# Designing a Minibinder Against Bacterial Acyl-CoA Thioesterase-1

The target is acyl-CoA thioesterase-1 from Bacteria, with the sequence: MNMTKEQMQWMVKVFQPEKTVASLPGAASLNEAACAALLGLDPGLYSAELARLAAGAKNATQALLADPQIAAMVDRLPLQAGARVFALGDSRTSDPQSWALILQEMLTARRPSDNISVVASAISGDTTTHALIRISEVLAGEPDWILFFIGLNDARTQGNEPTKTIVHHAETARNFAELRSRIARETKARRIWVTPVPVNENRVSNHWALAAFGVRFLNKDVAEVAAAMRGLDDPVIDLFQRFDKPSLDALLMDDGLHFTEAGQQRIALEILRSWSDLK

The starting design is a minibinder with the sequence: KKTAKEVFDDAKKKNGEPKTREDFLFVFFDYMKANADSNDNDDFNEFLIKLAKRYRKYHPDDISSLFPFFLAKLREKFFGGGGGFSLLDLLRSR

Structure prediction before any mutation:
């Protein structure tokens, strides 16, 4: 069996075996050799690809901070010294070059003495139902802020001739409300919700891995998730409507679903801009 | 508590050589059940490497690798359609 370079890069960017396994009761830490083996990769190729992705996040950070207006946005984020920020998400956030890593690196570069952390609590494929299961572990981390970038996978259909999304959008709305309610009862953490960015439906349908598992999205269903999120009595960063078609297509990988390096850079900027403008 | 070798040997005695994707999923769950109270990281990582290599022996053309299949089945069993769950409950239900 011979995986192409593009297939290997997709696998490493999309799947994080160490995050999935670390959530299991009694599980030990994974080393890189085990992670590579689980993905069917040579350990040297795996390590090199992880390093390439991390370098992409550093490049994105440097590119953003070269603009003094963007640097000023980082400086004025309403984060106290020692603030713990949790990014609760799916594969768009668990990405080794994700917007959350870029945000952490921008904070480290601009506010090094403040010791602010941004931790991705994100697992590929997770729905709002999975988020309900994991939220207790996020709360145990004593967050000061939780940024939610979750719900896209609720709108997924999967399998042969599906008749419904994985999670119906009415249940998605109930899951958002339950997440909000639990957090409000158990912590003072501030909450910000980021609506899902649309997909490129045709690219999704034609991608070798997504097609093999019968994964589909319709942006009308993604829109329902965004609408449910806008209904929350919390600040919402609305990315669903942020991009015209050409801009959206430039942010997405050939799979029509995951963000390129440039896409992650742009998502980090849009979240930063909107967050720096909140009260 | 069982080593990686013992888990594979026991699976072979019980059900014959593991070959299907689901056979390997059950070998994984058997390992986790036998080692629920253990934090032997070296044995756990050796187990996963052996699991992945044996899976590829029987599925050499499967570009998806064991992890995407394994991940999908784990989520199905572990999260049970979104209700409460426990890895121990999944292991006990087998």

Every structure and every binding outcome in these notes is computed by a model; none is measured in the laboratory.

## Arginine 75 to lysine

The arginine 75 to lysine variant is set against the running best, here the starting design, and its predicted binding to the target is found to be inferior. We call the running best the template, and it stays as it is.

Position 75 lies on the binder's helix 4. In the template, Arg75 rests against the target's Ile123 and forms a salt bridge with the target's Asp126. Lys75 keeps the salt bridge but loses the contact with Ile123. Both side chains are positively charged, so the likely cost is the packing that arginine's larger head group provides.

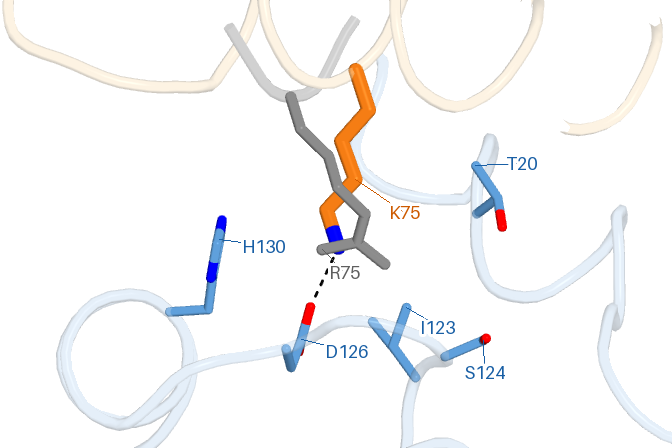
Close-up of arginine 75 to lysine, with the old side chain in gray, the new one in orange and the target's Thr20, Ile123, Ser124, Asp126 and His130 in blue. Throughout, dashed lines are the polar contacts of just the one model drawn; the discussion ignores those that don't recur across predictions.

## Serine 65 to alanine with leucine 74 to aspartate

All told, the mutant carrying serine 65 to alanine and leucine 74 to aspartate is predicted to bind the target more weakly. The template is kept.

Ser65, in the loop before helix 4, only grazes the target's Met11, Leu38 and Leu39, and Ala65 has no steady contact at all. Leu74, on helix 4, sits against the target's Leu24, a contact that Asp74 gives up. The binder also shifts: Pro68 leaves Met11 and Phe15, and Arg75 leaves Ile123, while Ile63 and Leu71 gain Phe213. A charged aspartate is a poor partner for a leucine, which may contribute, but the two mutations are not separated.

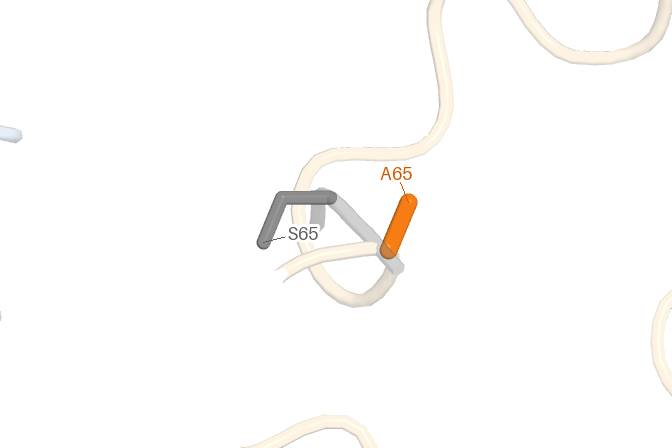
Close-up of serine 65 to alanine, with the old binder laid onto the new pose and no target residue close enough to be drawn.

## Asparagine 41 to aspartate

If asparagine 41 to aspartate is introduced, the predicted verdict for binding is no change. The template stands.

Position 41 is on helix 3, where Asn41 lies against the target's Ala28. Asp41 keeps that same contact. The two side chains are nearly the same size, and the added negative charge appears to be tolerated here.

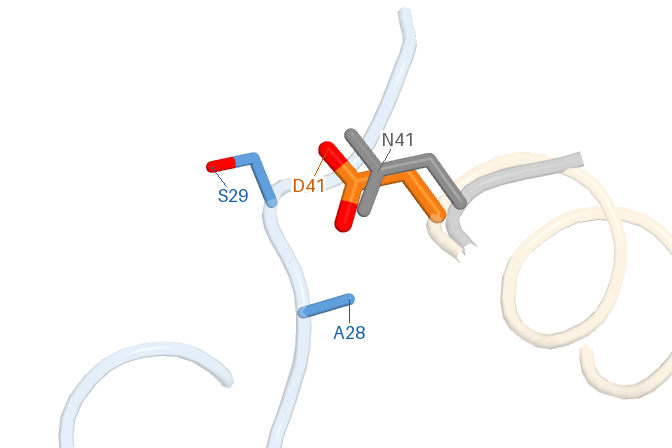
Close-up of asparagine 41 to aspartate, with the target's Ala28 and Ser29.

## Isoleucine 49 to methionine with phenylalanine 78 to tryptophan

Carrying isoleucine 49 to methionine and phenylalanine 78 to tryptophan, the binder forms a predicted interaction with the target that is weaker than that of the running best. The template is unchanged.

Ile49, on helix 3, packs against the target's Ala33, Ala34 and Ala37, and Met49 touches the same three. Phe78, on helix 4, meets the target's Pro25; Trp78 keeps that contact and adds Leu24. Nothing is lost on this list, so the contacts do not explain the decline, and we cannot say which mutation is responsible.

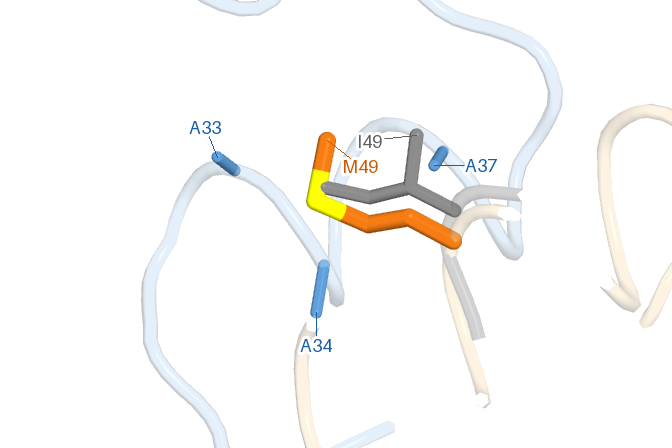
Close-up of isoleucine 49 to methionine, with the target's Ala33, Ala34 and Ala37.

## Asparagine 45 to aspartate

The asparagine 45 to aspartate variant is thought to leave this binder far less able to bind the target, so the template remains.

In the template, the Asn45 side chain on helix 3 hydrogen-bonds to the backbone of the target's Ser29 and Asn31, and it also packs on Leu30, Asn31 and Ala34. For the mutant, the model finds no binding arrangement it trusts, so there are no new contacts to read. Aspartate is close to asparagine in size but swaps a neutral amide for a negative charge, and that is probably what this spot cannot accept.

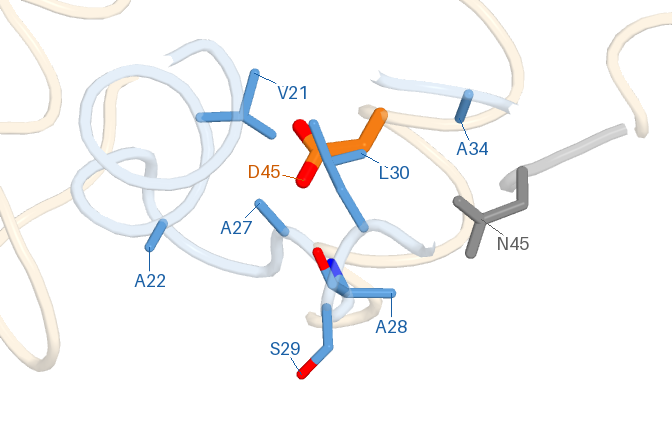
Close-up of asparagine 45 to aspartate, with the variant laid onto the earlier design's pose and the target's Val21, Ala22, Ala27, Ala28, Ser29, Leu30 and Ala34.

## Phenylalanine 26 to lysine

Introduce phenylalanine 26 to lysine and what you get is no predicted shift in binding. The template carries on unaltered.

Position 26 is on helix 2. Neither Phe26 nor Lys26 makes a lasting contact with the target, so even a change from aromatic to charged has little at the interface to disturb.

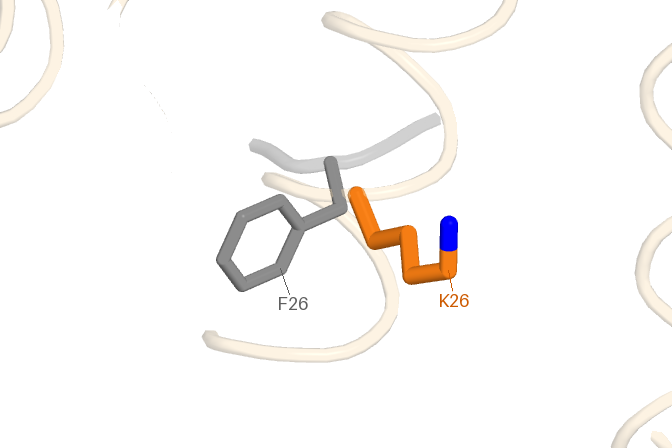
Close-up of phenylalanine 26 to lysine, with no target residue close enough to be drawn.

## Leucine 48 to arginine with phenylalanine 78 to histidine

The variant with leucine 48 to arginine and phenylalanine 78 to histidine is set against the running best, and its predicted binding to the target is found to be far inferior. The template is retained.

Leu48, on helix 3, packs on the target's Leu30, and Phe78 packs on Pro25. The model reaches no reliable placement for the mutant, so what replaces these contacts is unknown. Putting a charged arginine where a leucine met another leucine is a plausible cause, though the histidine may share the blame.

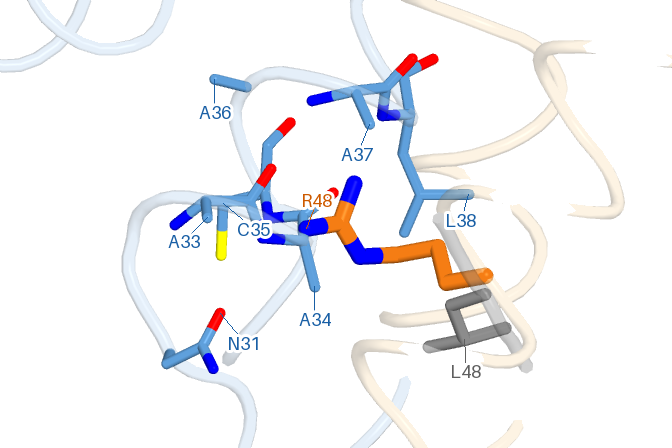
Close-up of leucine 48 to arginine, with the variant laid onto the earlier design's pose and the target's Asn31, Ala33, Ala34, Cys35, Ala36, Ala37 and Leu38.

## Methionine 32 to glutamine with asparagine 45 to glutamine

All told, the mutant with methionine 32 to glutamine and asparagine 45 to glutamine is predicted to bind the target far more weakly. The template holds its place.

Met32, on helix 2, touches the target's Ala27, while Asn45 makes the backbone hydrogen bonds to Ser29 and Asn31 described above. Once more the predicted complex is too uncertain to interpret. Glutamine has asparagine's amide on a longer side chain, so length may matter at position 45, but the change at Met32 clouds the inference.

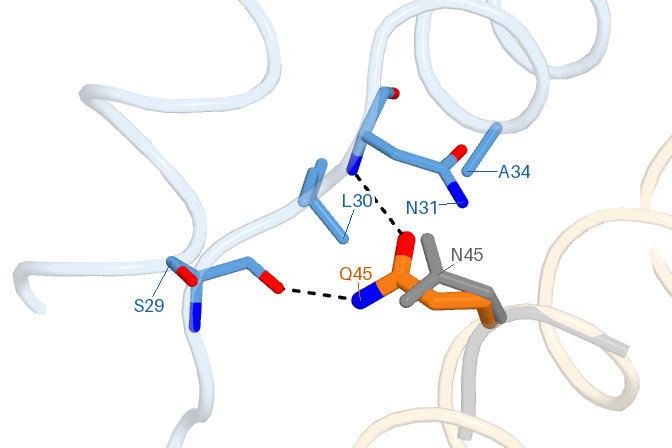
Close-up of asparagine 45 to glutamine, with the target's Ser29, Leu30, Asn31 and Ala34.

## Serine 64 to phenylalanine

If serine 64 to phenylalanine is introduced, the predicted verdict for binding is improvement. This mutant becomes the new template.

Position 64 is in the loop before helix 4. Ser64 touches only the target's Phe213, whereas Phe64 packs on Met11, Trp208, Ala209 and Phe213. The binder shifts, and some contacts disappear: Phe28 with Leu24, Met32 with Ala27, and Pro68 with Met11. The likely gain is a large aromatic side chain covering a mostly nonpolar patch that a small, polar serine leaves open.

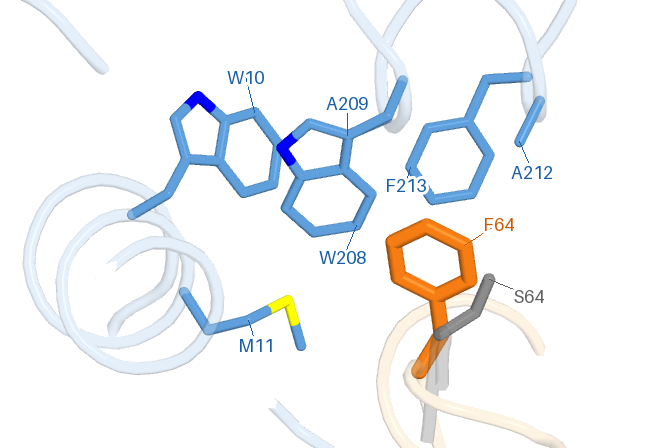
Close-up of serine 64 to phenylalanine, with the target's Trp10, Met11, Trp208, Ala209, Ala212 and Phe213.

## Phenylalanine 85 to glutamate

Carrying phenylalanine 85 to glutamate, the binder forms a predicted interaction with the target that matches that of the running best. The Phe64 template stays.

Position 85 is in a loop, and neither Phe85 nor Glu85 has a steady contact with the target. As at position 26, a drastic change of chemistry seems to matter little away from the interface.

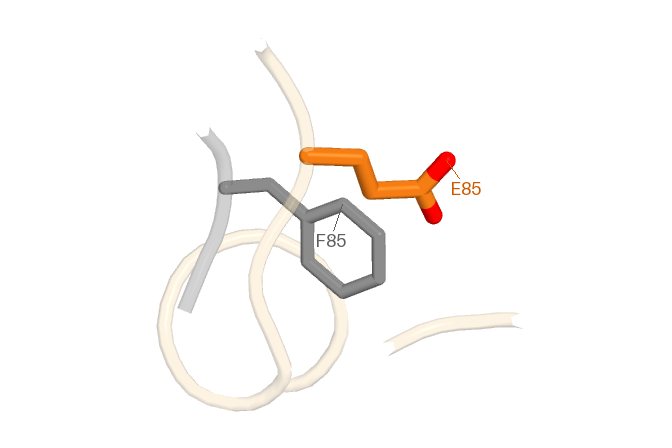
Close-up of phenylalanine 85 to glutamate, with the old binder laid onto the new pose and no target residue close enough to be drawn.

## Asparagine 41 to serine with leucine 71 to histidine

The variant with asparagine 41 to serine and leucine 71 to histidine is thought to leave this binder far better able to bind the target. Both mutations carry forward in the new template.

In the Phe64 template, Asn41 packs on the target's Ala28 and its side chain hydrogen-bonds to the backbone of Ser29; Ser41 keeps only the hydrogen bond. On helix 4, Leu71 packs on Thr20. His71 packs on Phe15, Thr20 and Ser124, and hydrogen-bonds to Thr20 and to the backbone of Ser124. Elsewhere, Phe28 regains Leu24, Met32 regains Ala27, Leu48 adds Ala34, and Phe78 loses Pro25. Histidine, both aromatic and polar, suits this mixed surface and is the likelier source of the gain, but no mutant tests it alone.

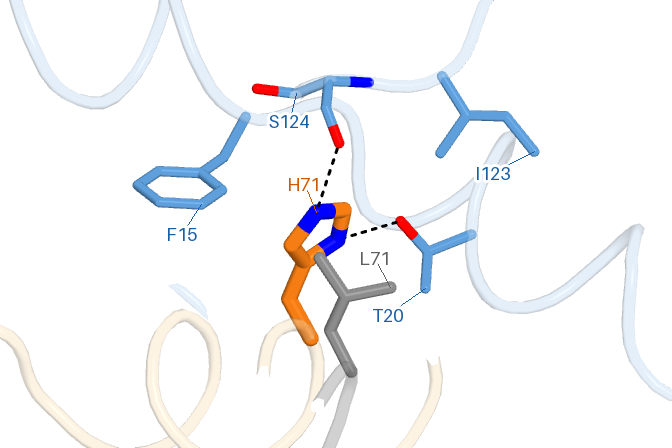
Close-up of leucine 71 to histidine, with the target's Phe15, Thr20, Ile123 and Ser124.

## Proline 68 to alanine with histidine 71 to asparagine

Introduce proline 68 to alanine and histidine 71 to asparagine and what you get is a predicted decline in binding. The template keeps Pro68 and His71.

Pro68, on helix 4, packs on the target's Met11, Phe15 and Phe213; Ala68 makes only slight contact with Phe213. Asn71 loses both of His71's hydrogen bonds and merely brushes Phe15 and Thr20. The backbone hydrogen bond from Arg75 to His130 also goes. Both new side chains are smaller and cover less of the target, which fits the decline without dividing it between them.

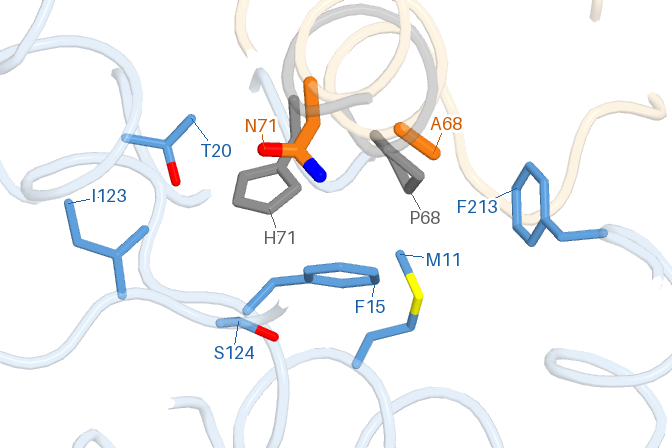
Close-up of histidine 71 to asparagine and proline 68 to alanine, with the target's Met11, Phe15, Thr20, Ile123, Ser124 and Phe213.

## Isoleucine 63 to valine

The isoleucine 63 to valine variant is set against the running best, and its predicted binding to the target is found to be indistinguishable. The template does not change.

Ile63, in the loop before helix 4, packs on the target's Trp208. Val63 keeps this contact and adds Gln7. Leu88 gains Pro25, while the Ser65 side chain loses its hydrogen bond to the backbone of Leu38. Valine is only slightly smaller and equally nonpolar, so a similar result is reasonable.

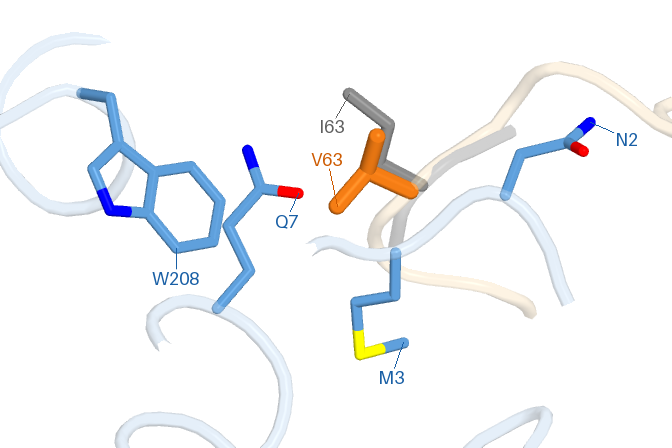
Close-up of isoleucine 63 to valine, with the target's Asn2, Met3, Gln7 and Trp208.

## Serine 41 to aspartate

All told, the serine 41 to aspartate variant is predicted to bind the target no differently. The template keeps Ser41.

The Ser41 side chain hydrogen-bonds to the backbone of the target's Ser29. Asp41 does the same and also packs on Ala28. As in the earlier test of aspartate here, a small polar side chain seems to be enough, charged or not.

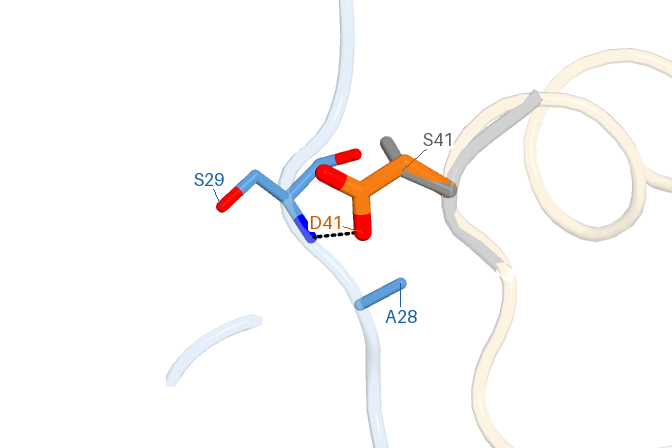
Close-up of serine 41 to aspartate, with the target's Ala28 and Ser29.

## Isoleucine 49 to valine with arginine 75 to tyrosine

If isoleucine 49 to valine and arginine 75 to tyrosine are introduced, the predicted verdict for binding is severe impairment. The template is not replaced.

Val49 keeps Ala34 but loses Ala33 and Ala37. Arg75 now hydrogen-bonds to the target's Ser23, packs on Ile123 and holds the salt bridge with Asp126, despite lying near the like-charged Arg134. Tyr75 packs on Ile123, Gly125, Asp126 and His130, and hydrogen-bonds to Asp126 and the backbone of Ser124. New hydrogen bonds also join Asp61 to Asn2 and Ser65 to the backbone of Gly40. Tyrosine's many contacts do not supply arginine's positive charge, a likely part of the loss, though the valine may add to it.

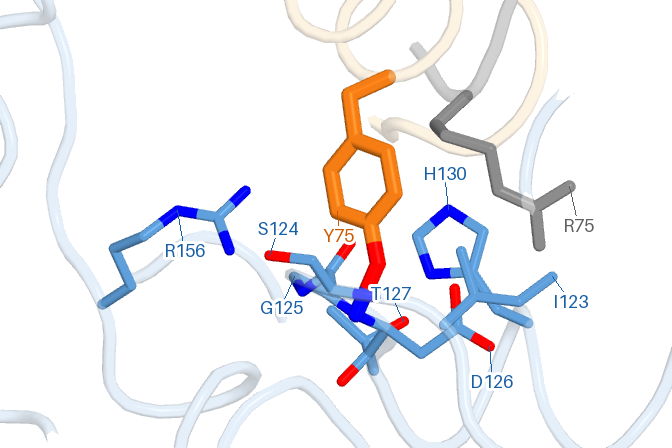
Close-up of arginine 75 to tyrosine, with the target's Ile123, Ser124, Gly125, Asp126, Thr127, His130 and Arg156.

## The final design

The best design carries serine 64 to phenylalanine, asparagine 41 to serine and leucine 71 to histidine. It is predicted to bind far better than the starting design, and its modelled interface is confident.

The final sequence is: KKTAKEVFDDAKKKNGEPKTREDFLFVFFDYMKANADSNDSDDFNEFLIKLAKRYRKYHPDDIFSLFPFFHAKLREKFFGGGGGFSLLDLLRSR

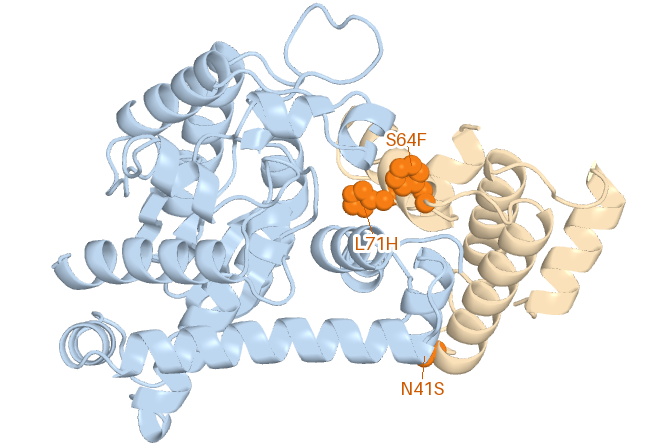
The whole final complex, with the target in pale blue, the binder in pale orange and the side chains that differ from the start as orange spheres.

## What this target wants from a binder

The predictions favor a helix 3 that is matched closely to the target's Ser29 to Ala37 stretch. Position 45 needs asparagine: aspartate alone is predicted to be ruinous, and glutamine fares as badly alongside a second change. Position 41 is more forgiving, accepting small polar side chains. Leucine at 48 and isoleucine at 49 are the safer choices, although their replacements were only tried in pairs.

Around the target's Trp208 and Phe213, the predictions favor a large aromatic at position 64, supported by a branched nonpolar residue at 63. On helix 4, histidine at 71 appears to suit Phe15, Thr20 and Ser124, and proline at 68 fits beside it, though neither is isolated. Arginine at 75 combines positive charge for Asp126 with packing on Ile123; lysine gives up the packing and tyrosine the charge.

What to avoid is charge facing the target's leucines, as the paired tests at 48 and 74 suggest, and loss of the hydrogen bonds to the target's backbone at Ser29 and Asn31. Positions 26 and 85, which do not touch the target, offer little to gain or lose. A longer list of contacts is no guarantee either, as tyrosine 75 shows.